The target is a Ferritin/DPS domain-containing protein from Eubacteriales, with this sequence: MNRIQYSILANPDSFPVIHSNWYPPVAVAKKNLQYAEILTPDLASAASEMTTVHQYLYQSWTLSNDYRTIRRVIQRIAVVEQHHFTIIGQLIALLGGRPECRSLEPGSYWCGNMVDYDCDLRTLLSKNAESEQFAAQAYAAQAKEINDPHVSKMLARLSLDEKLHHKIFSDFLSQIPEQPIC
The starting design is a 65-residue minibinder: QSRKAAVLQHILVYVAAKGGDEASERLLEKIGEAEDDPEFQEFLDEISEMTMEEAMERVREFLSR
Every structure and every binding outcome described here is a computer prediction; nothing has been measured.

Would one anticipate the A17G mutant to bind the target less well than the working design, which for now is the starting design?

Result: Yes, weaker binding is predicted, and the working design stays as it is. A17 sits in the binder's first helix, where its small side chain rests against the target's I18 and V79 and its backbone hydrogen-bonds to the target's R76. The mutant has no reliable modelled placement, so its own contacts cannot be read. A likely reason is that glycine has no side chain to cover I18 and V79, and it also makes a helix more flexible.

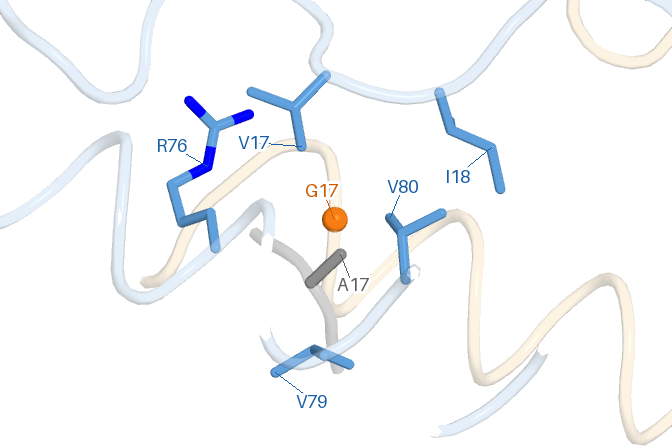
Close-up of A17G near the target's I18, R76 and V79, with the old side chain in gray, the new one in orange and the target's residues in blue. These views use one predicted model apiece and draw its polar contacts as dashes; only those that persist from model to model count as bonds in the text.

Claim: the Q1N+V13Y+S48V mutant and the working design bind the target about equally. True or false?

Result: False; the mutant is predicted to bind far worse, and none of the three replacements is kept. Q1, in the loop at the start of the binder, touches the target's P25 and V26, and its side chain hydrogen-bonds to the backbone of V26. V13, in helix 1, lies against the target's H83. S48, in helix 3, uses its backbone to hydrogen-bond to the target's W22. The model cannot place the mutant with confidence. Tyrosine is much bulkier than valine and may not fit beside H83, but the three changes came together and the blame cannot be divided.

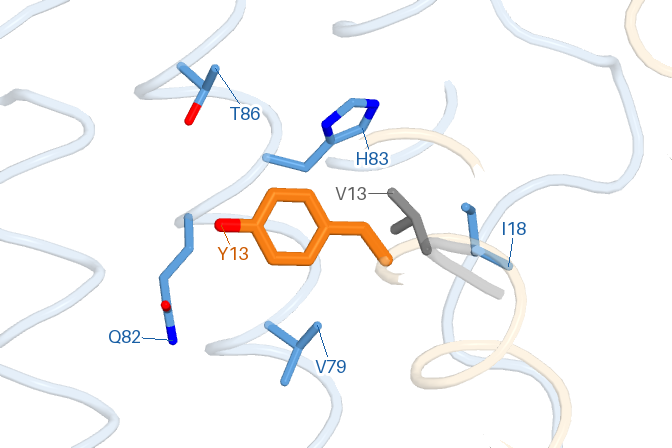
Close-up of V13Y near the target's I18, V79 and H83.

Does the A16Y+S48I mutant lose affinity for the target?

Result: Yes, a loss of affinity is predicted, and the working design is unchanged. A16, in helix 1, only grazes the target's V79, while S48 offers its backbone to W22. No trustworthy pose is available for the mutant. Tyrosine puts a large ring where there was a single methyl group, so crowding is a reasonable guess. S48I may contribute as well, since it puts a bulky nonpolar side chain in place of a small polar one.

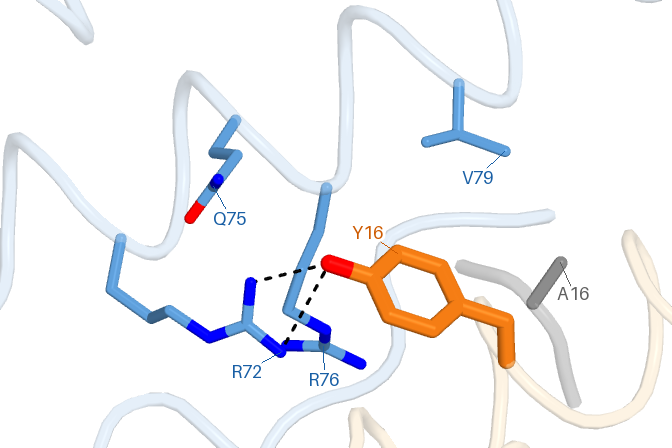
Close-up of A16Y near the target's R72, R76 and V79.

Would one anticipate the Q1M+Y14N+K18E mutant to bind the target less well than the working design?

Result: Yes, weaker binding is predicted, and all three replacements are dropped. Y14, in helix 1, covers the target's I18 with its ring. K18, near the end of that helix, hydrogen-bonds through its backbone to the target's R72, and Q1 holds V26 as before. The mutant's new contacts are not resolved. Asparagine is smaller and more polar than tyrosine, so it probably covers the nonpolar I18 less well, though the other two changes may matter just as much.

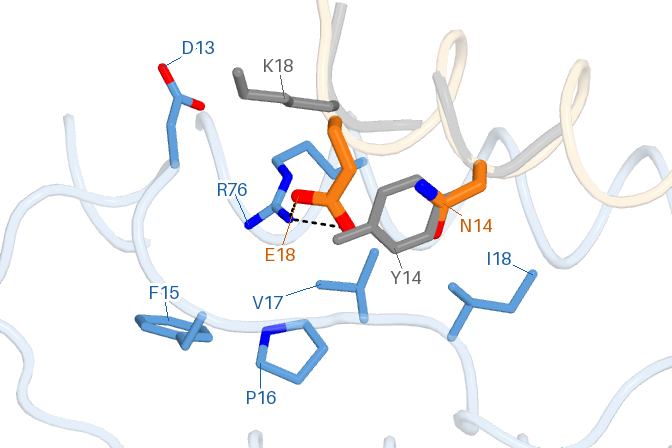
Close-up of Y14N and K18E near the target's D13, I18 and R76.

Claim: the A16E+A17P+M52Q mutant and the working design bind the target about equally. True or false?

Result: False; the mutant is predicted to bind far worse, and the working design stands. A16 and A17 lie side by side in helix 1, facing V79, I18 and R76 of the target. M52, in helix 4, rests against the target's S20 and W22. The mutant's arrangement at the interface is uncertain. Proline is poorly tolerated inside a helix, so A17P is a plausible culprit. Still, M52Q also trades a nonpolar side chain beside W22 for a polar one, and nothing here separates the effects.

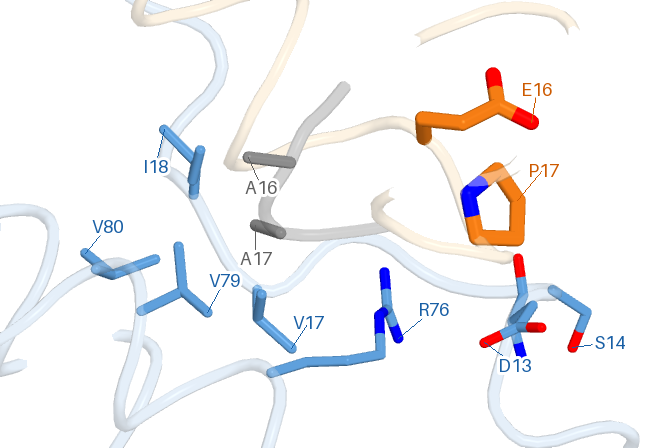
Close-up of A16E and A17P, laid onto the earlier design's pose, near the target's I18, R76 and V79.

Does the A16M+A17Q mutant lose affinity for the target?

Result: No, it is predicted to gain affinity, and both replacements are carried forward. Where A16 only grazed V79, M16 now lies firmly against it. Q17 gives up A17's contact with I18 but reaches V17, R76 and V79 of the target. It keeps the backbone hydrogen bond to R76 and adds one from its side chain. Elsewhere, the binder's D21 no longer sits near the target's like-charged D13, although K18 now comes close to R76, also a like charge. The likely gain is a nonpolar side chain over V79 and a polar one beside R76, but the two replacements are not tested apart.

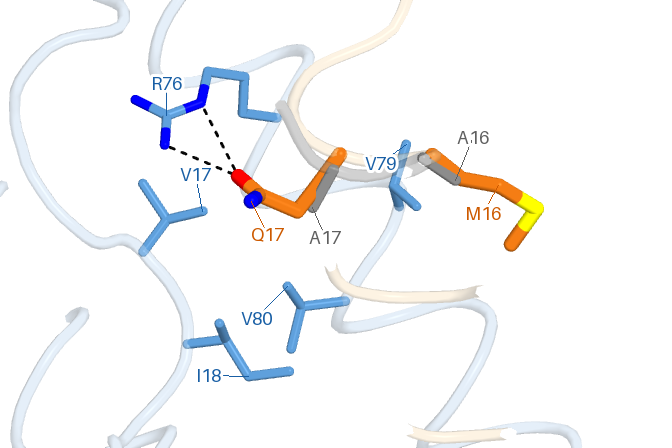
Close-up of A16M and A17Q near the target's V17, R76 and V79.

Would one anticipate the V13L+Q17F mutant to bind the target less well than the working design, which now carries M16 and Q17?

Result: Yes, much weaker binding is predicted, and neither replacement is kept. V13 now touches both I18 and H83 of the target, and Q17 is hydrogen-bonded to R76. The model does not settle on a dependable pose for the mutant. Phenylalanine cannot make the side-chain hydrogen bond that glutamine makes with R76, which probably costs something; V13L may add to the loss.

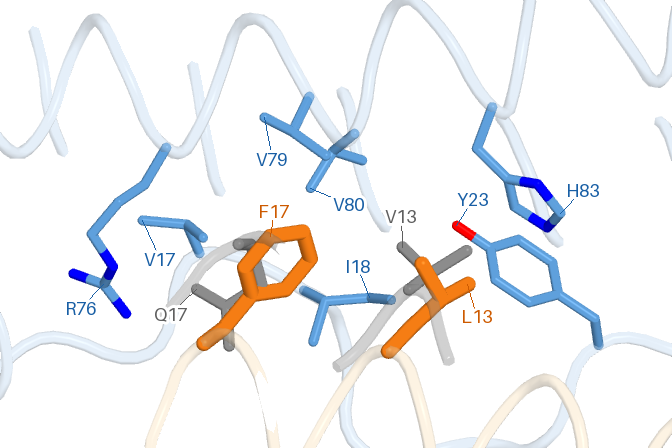
Close-up of V13L and Q17F near the target's I18, R76, V79 and H83.

Claim: the Q1M mutant and the working design bind the target about equally. True or false?

Result: False; the mutant is predicted to bind worse, and Q1 stays. This time the replacement stands alone. In the current model Q1 makes no lasting contact with the target, and M1 cannot be placed reliably, so the contacts do not explain the drop. One possibility is that methionine gives up glutamine's ability to hydrogen-bond through its side chain, as Q1 did with V26 in the starting design.

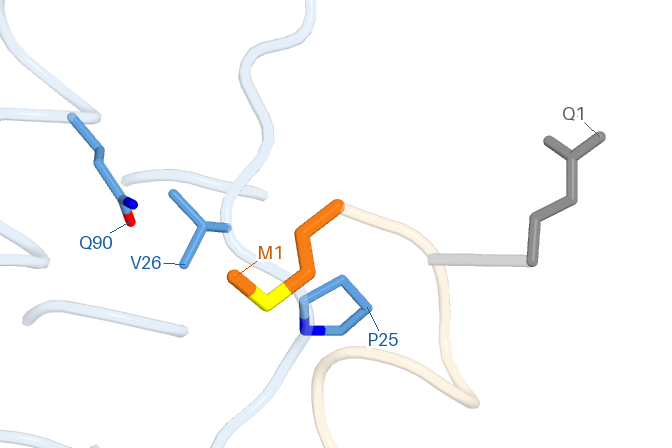
Close-up of Q1M, laid onto the earlier design's pose, near the target's P25 and V26.

Does the M52F mutant lose affinity for the target?

Result: No, a gain in affinity is predicted, and F52 joins the working design. Position 52 lies in helix 4, and both the old and the new side chain rest against the target's W22. The list of contacts is therefore the same, and the difference must lie in their quality. An aromatic ring is a natural partner for tryptophan, which is the likeliest reason. Because this replacement is tested alone, the predicted gain belongs to it.

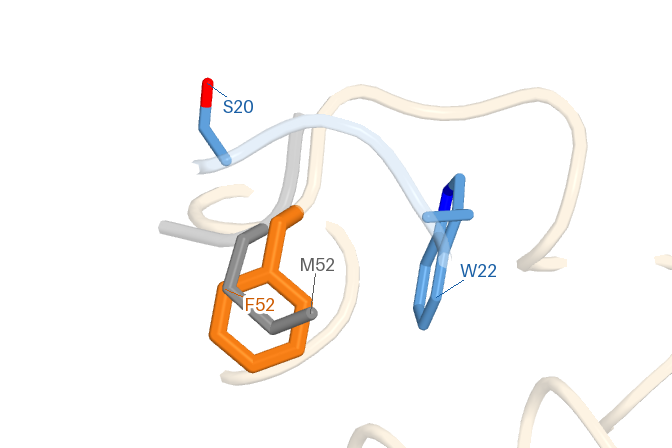
Close-up of M52F near the target's S20 and W22.

Would one anticipate the R3Q+Q9E mutant to bind the target less well than the working design, now with F52?

Result: No, comparable binding is predicted, and the working design is left as it is. Both positions are in helix 1 and at the margin of the interface. R3 makes only slight contact with the target's P25, and Q9 with its H83; Q3 and E9 do the same. With so little contact before or after, even a change of charge at each position seems to matter little.

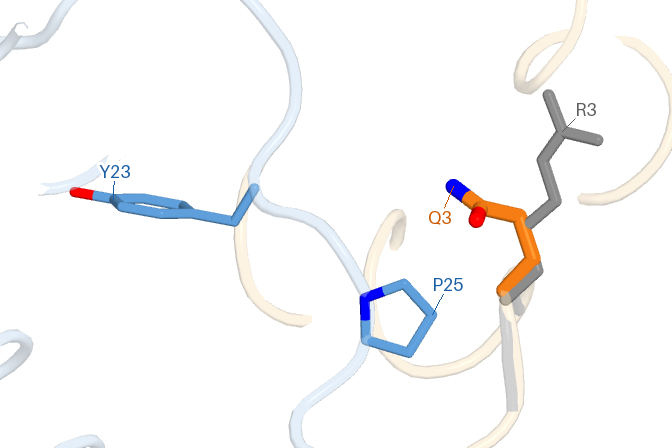
Close-up of R3Q near the target's Y23 and P25.

Claim: the Q1M+R3Q+V7T mutant and the working design bind the target about equally. True or false?

Result: False; the mutant is predicted to bind far worse, and it is set aside. V7, in helix 1, lies against the target's W22, whereas Q1 and R3 contribute little in the current model. The mutant's pose is too uncertain to interpret. Q1M has already been predicted to weaken binding by itself, so it is a fair suspect, but V7T also introduces a polar group beside W22 and could share the blame.

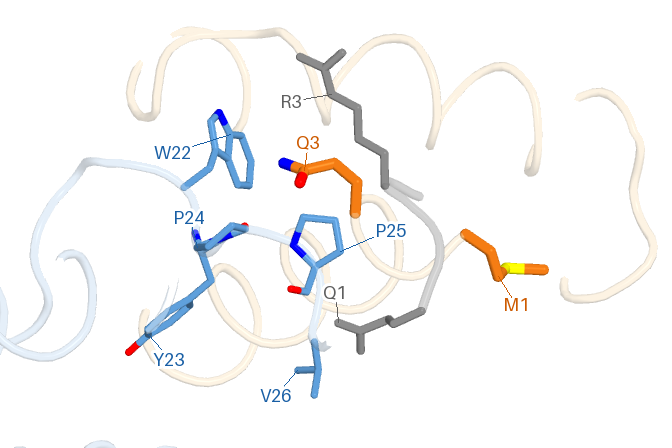
Close-up of Q1M and R3Q, laid onto the earlier design's pose, near the target's Y23, P25 and V26.

Does the Q1M+M50R mutant lose affinity for the target?

Result: Yes, affinity is predicted to fall, and neither replacement is kept. M50, in the loop before helix 4, hydrogen-bonds to W22 through its backbone, and R50 still does. M1 even gains contact with V26, including a hydrogen bond between the two backbones. On contacts alone the mutant should look no worse, so they do not explain the result.

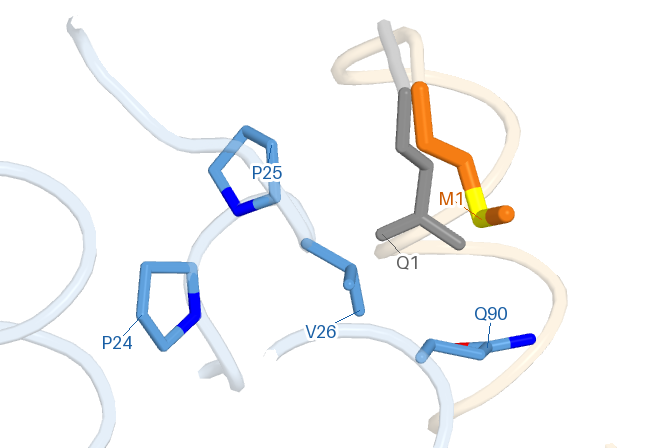
Close-up of Q1M near the target's P25 and V26.

Would one anticipate the Q1M mutant to bind the target less well than the working design, now that F52 is in place?

Result: Yes, much weaker binding is predicted, and Q1 is retained. M1 again meets V26 through a backbone hydrogen bond and side-chain contact, where Q1 makes no steady contact at all. The gained contacts point the wrong way, so the cause stays open. What can be said is that methionine here is predicted to be unfavorable by itself, both before and after F52 arrives.

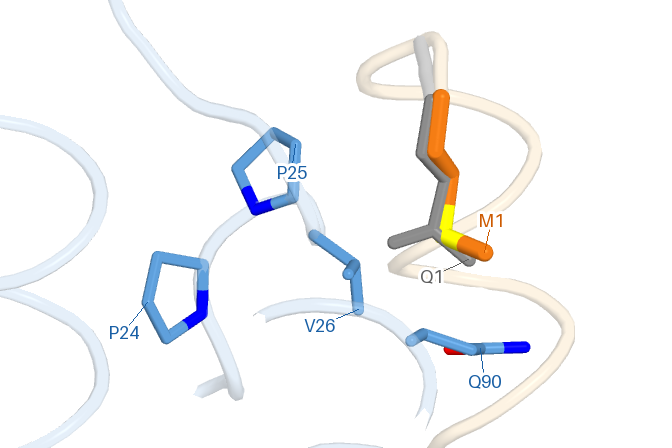
Close-up of the single replacement Q1M near the target's P24, P25 and V26.

Claim: the R3L+Q17A+F62L mutant and the working design bind the target about equally. True or false?

Result: False; the mutant is predicted to bind far worse, and the working design holds. Q17 touches V17, R76 and V79 and hydrogen-bonds to R76 through its side chain. R3 only brushes P25, and F62, in helix 4, has no steady contact with the target. The mutant is not modelled confidently. Alanine is too short and nonpolar to replace glutamine's bond with R76, a probable part of the loss, though R3L and F62L cannot be cleared.

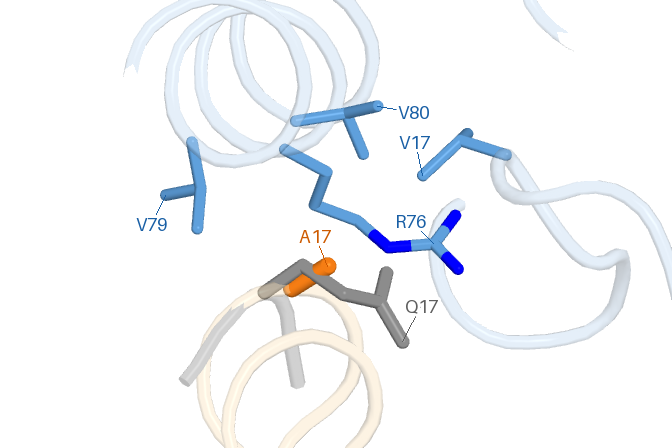
Close-up of Q17A near the target's V17, R76 and V79.

Does the V7T mutant lose affinity for the target?

Result: Yes, a large loss of affinity is predicted, and V7 stays. V7 rests against the target's W22, and no reliable placement is available for T7. Threonine is close to valine in size but more polar, which may suit a nonpolar neighbor less well. That seems a small change for so large a predicted effect, so the explanation remains tentative.

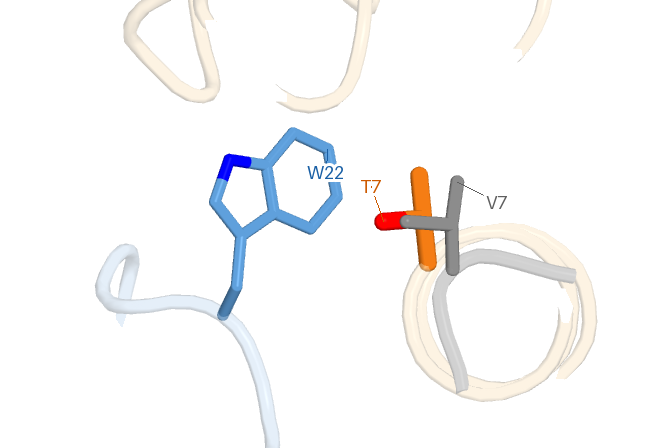
Close-up of V7T near the target's W22.

Would one anticipate the R3Q+V7T+V59L mutant to bind the target less well than the working design?

Result: No, better binding is predicted, and all three replacements are carried forward. Q3 now lies against P25, and its side chain hydrogen-bonds to the backbone of the target's Y23, whereas R3 barely reached P25. T7 keeps the contact with W22. Position 59, in helix 4, has no steady contact with the target before or after. H10 also gains contact with I18 and F52 with S20, while A6 loses P25. The new bond from Q3 is a likely help, but V7T is predicted to be harmful alone, so its effect appears to depend on its companions. Which one makes the difference is not isolated.

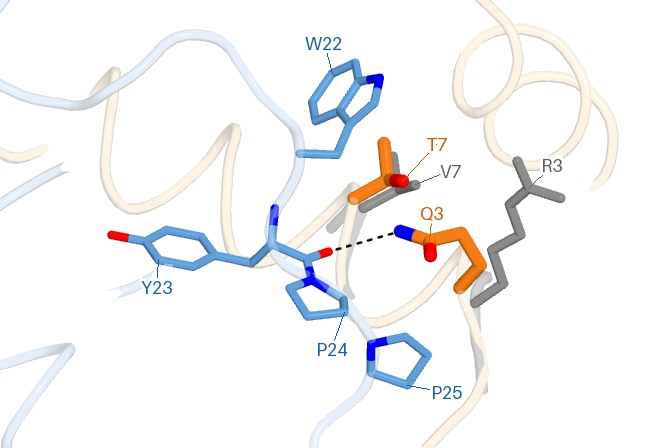
Close-up of R3Q and V7T near the target's W22, Y23 and P25.

The best design overall is this last one, which carries R3Q, V7T, A16M, A17Q, M52F and V59L and is predicted to bind far better than the starting design: QSQKAATLQHILVYVMQKGGDEASERLLEKIGEAEDDPEFQEFLDEISEMTFEEAMERLREFLSR

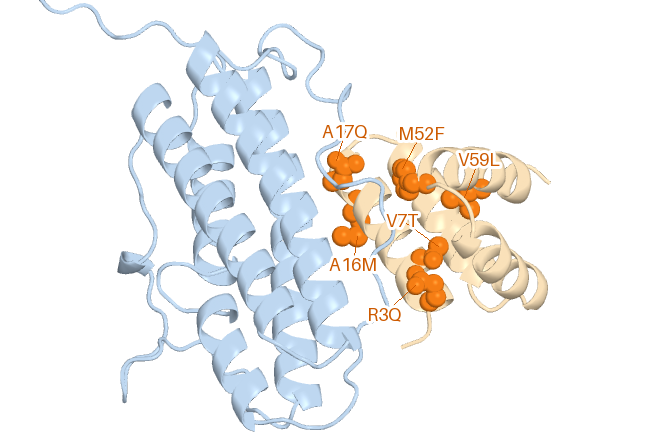
The whole final complex, with the target in pale blue, the binder in pale orange, and the side chains that differ from the starting design as orange spheres.

What, then, does this target want from a binder? The predictions favor building around W22, which in the final model is touched by T7, H10, I11, F52 and A55 and hydrogen-bonded by the backbone of M50. At position 52 an aromatic side chain is favored over methionine, the clearest single lesson here. Position 17 favors glutamine, which can both touch V79 and hydrogen-bond to R76. Glycine there is predicted to be worse than the original alanine, and proline, phenylalanine and a return to alanine all appear in losing combinations. Beside it, methionine at 16 appears to suit V79, though it was tested only together with Q17.

At position 1, glutamine is worth keeping: every mutant with methionine there is predicted to be weaker, including both single replacements, even when contacts increase. Valine at 13, between I18 and H83, also looks worth keeping, since the mutants with larger side chains there do poorly, though never tested alone. Glutamine at 3 is harmless or helpful depending on its companions, and threonine at 7 is favored only alongside Q3 and L59. The predictions advise against proline within helix 1 and against judging a replacement by its number of contacts alone.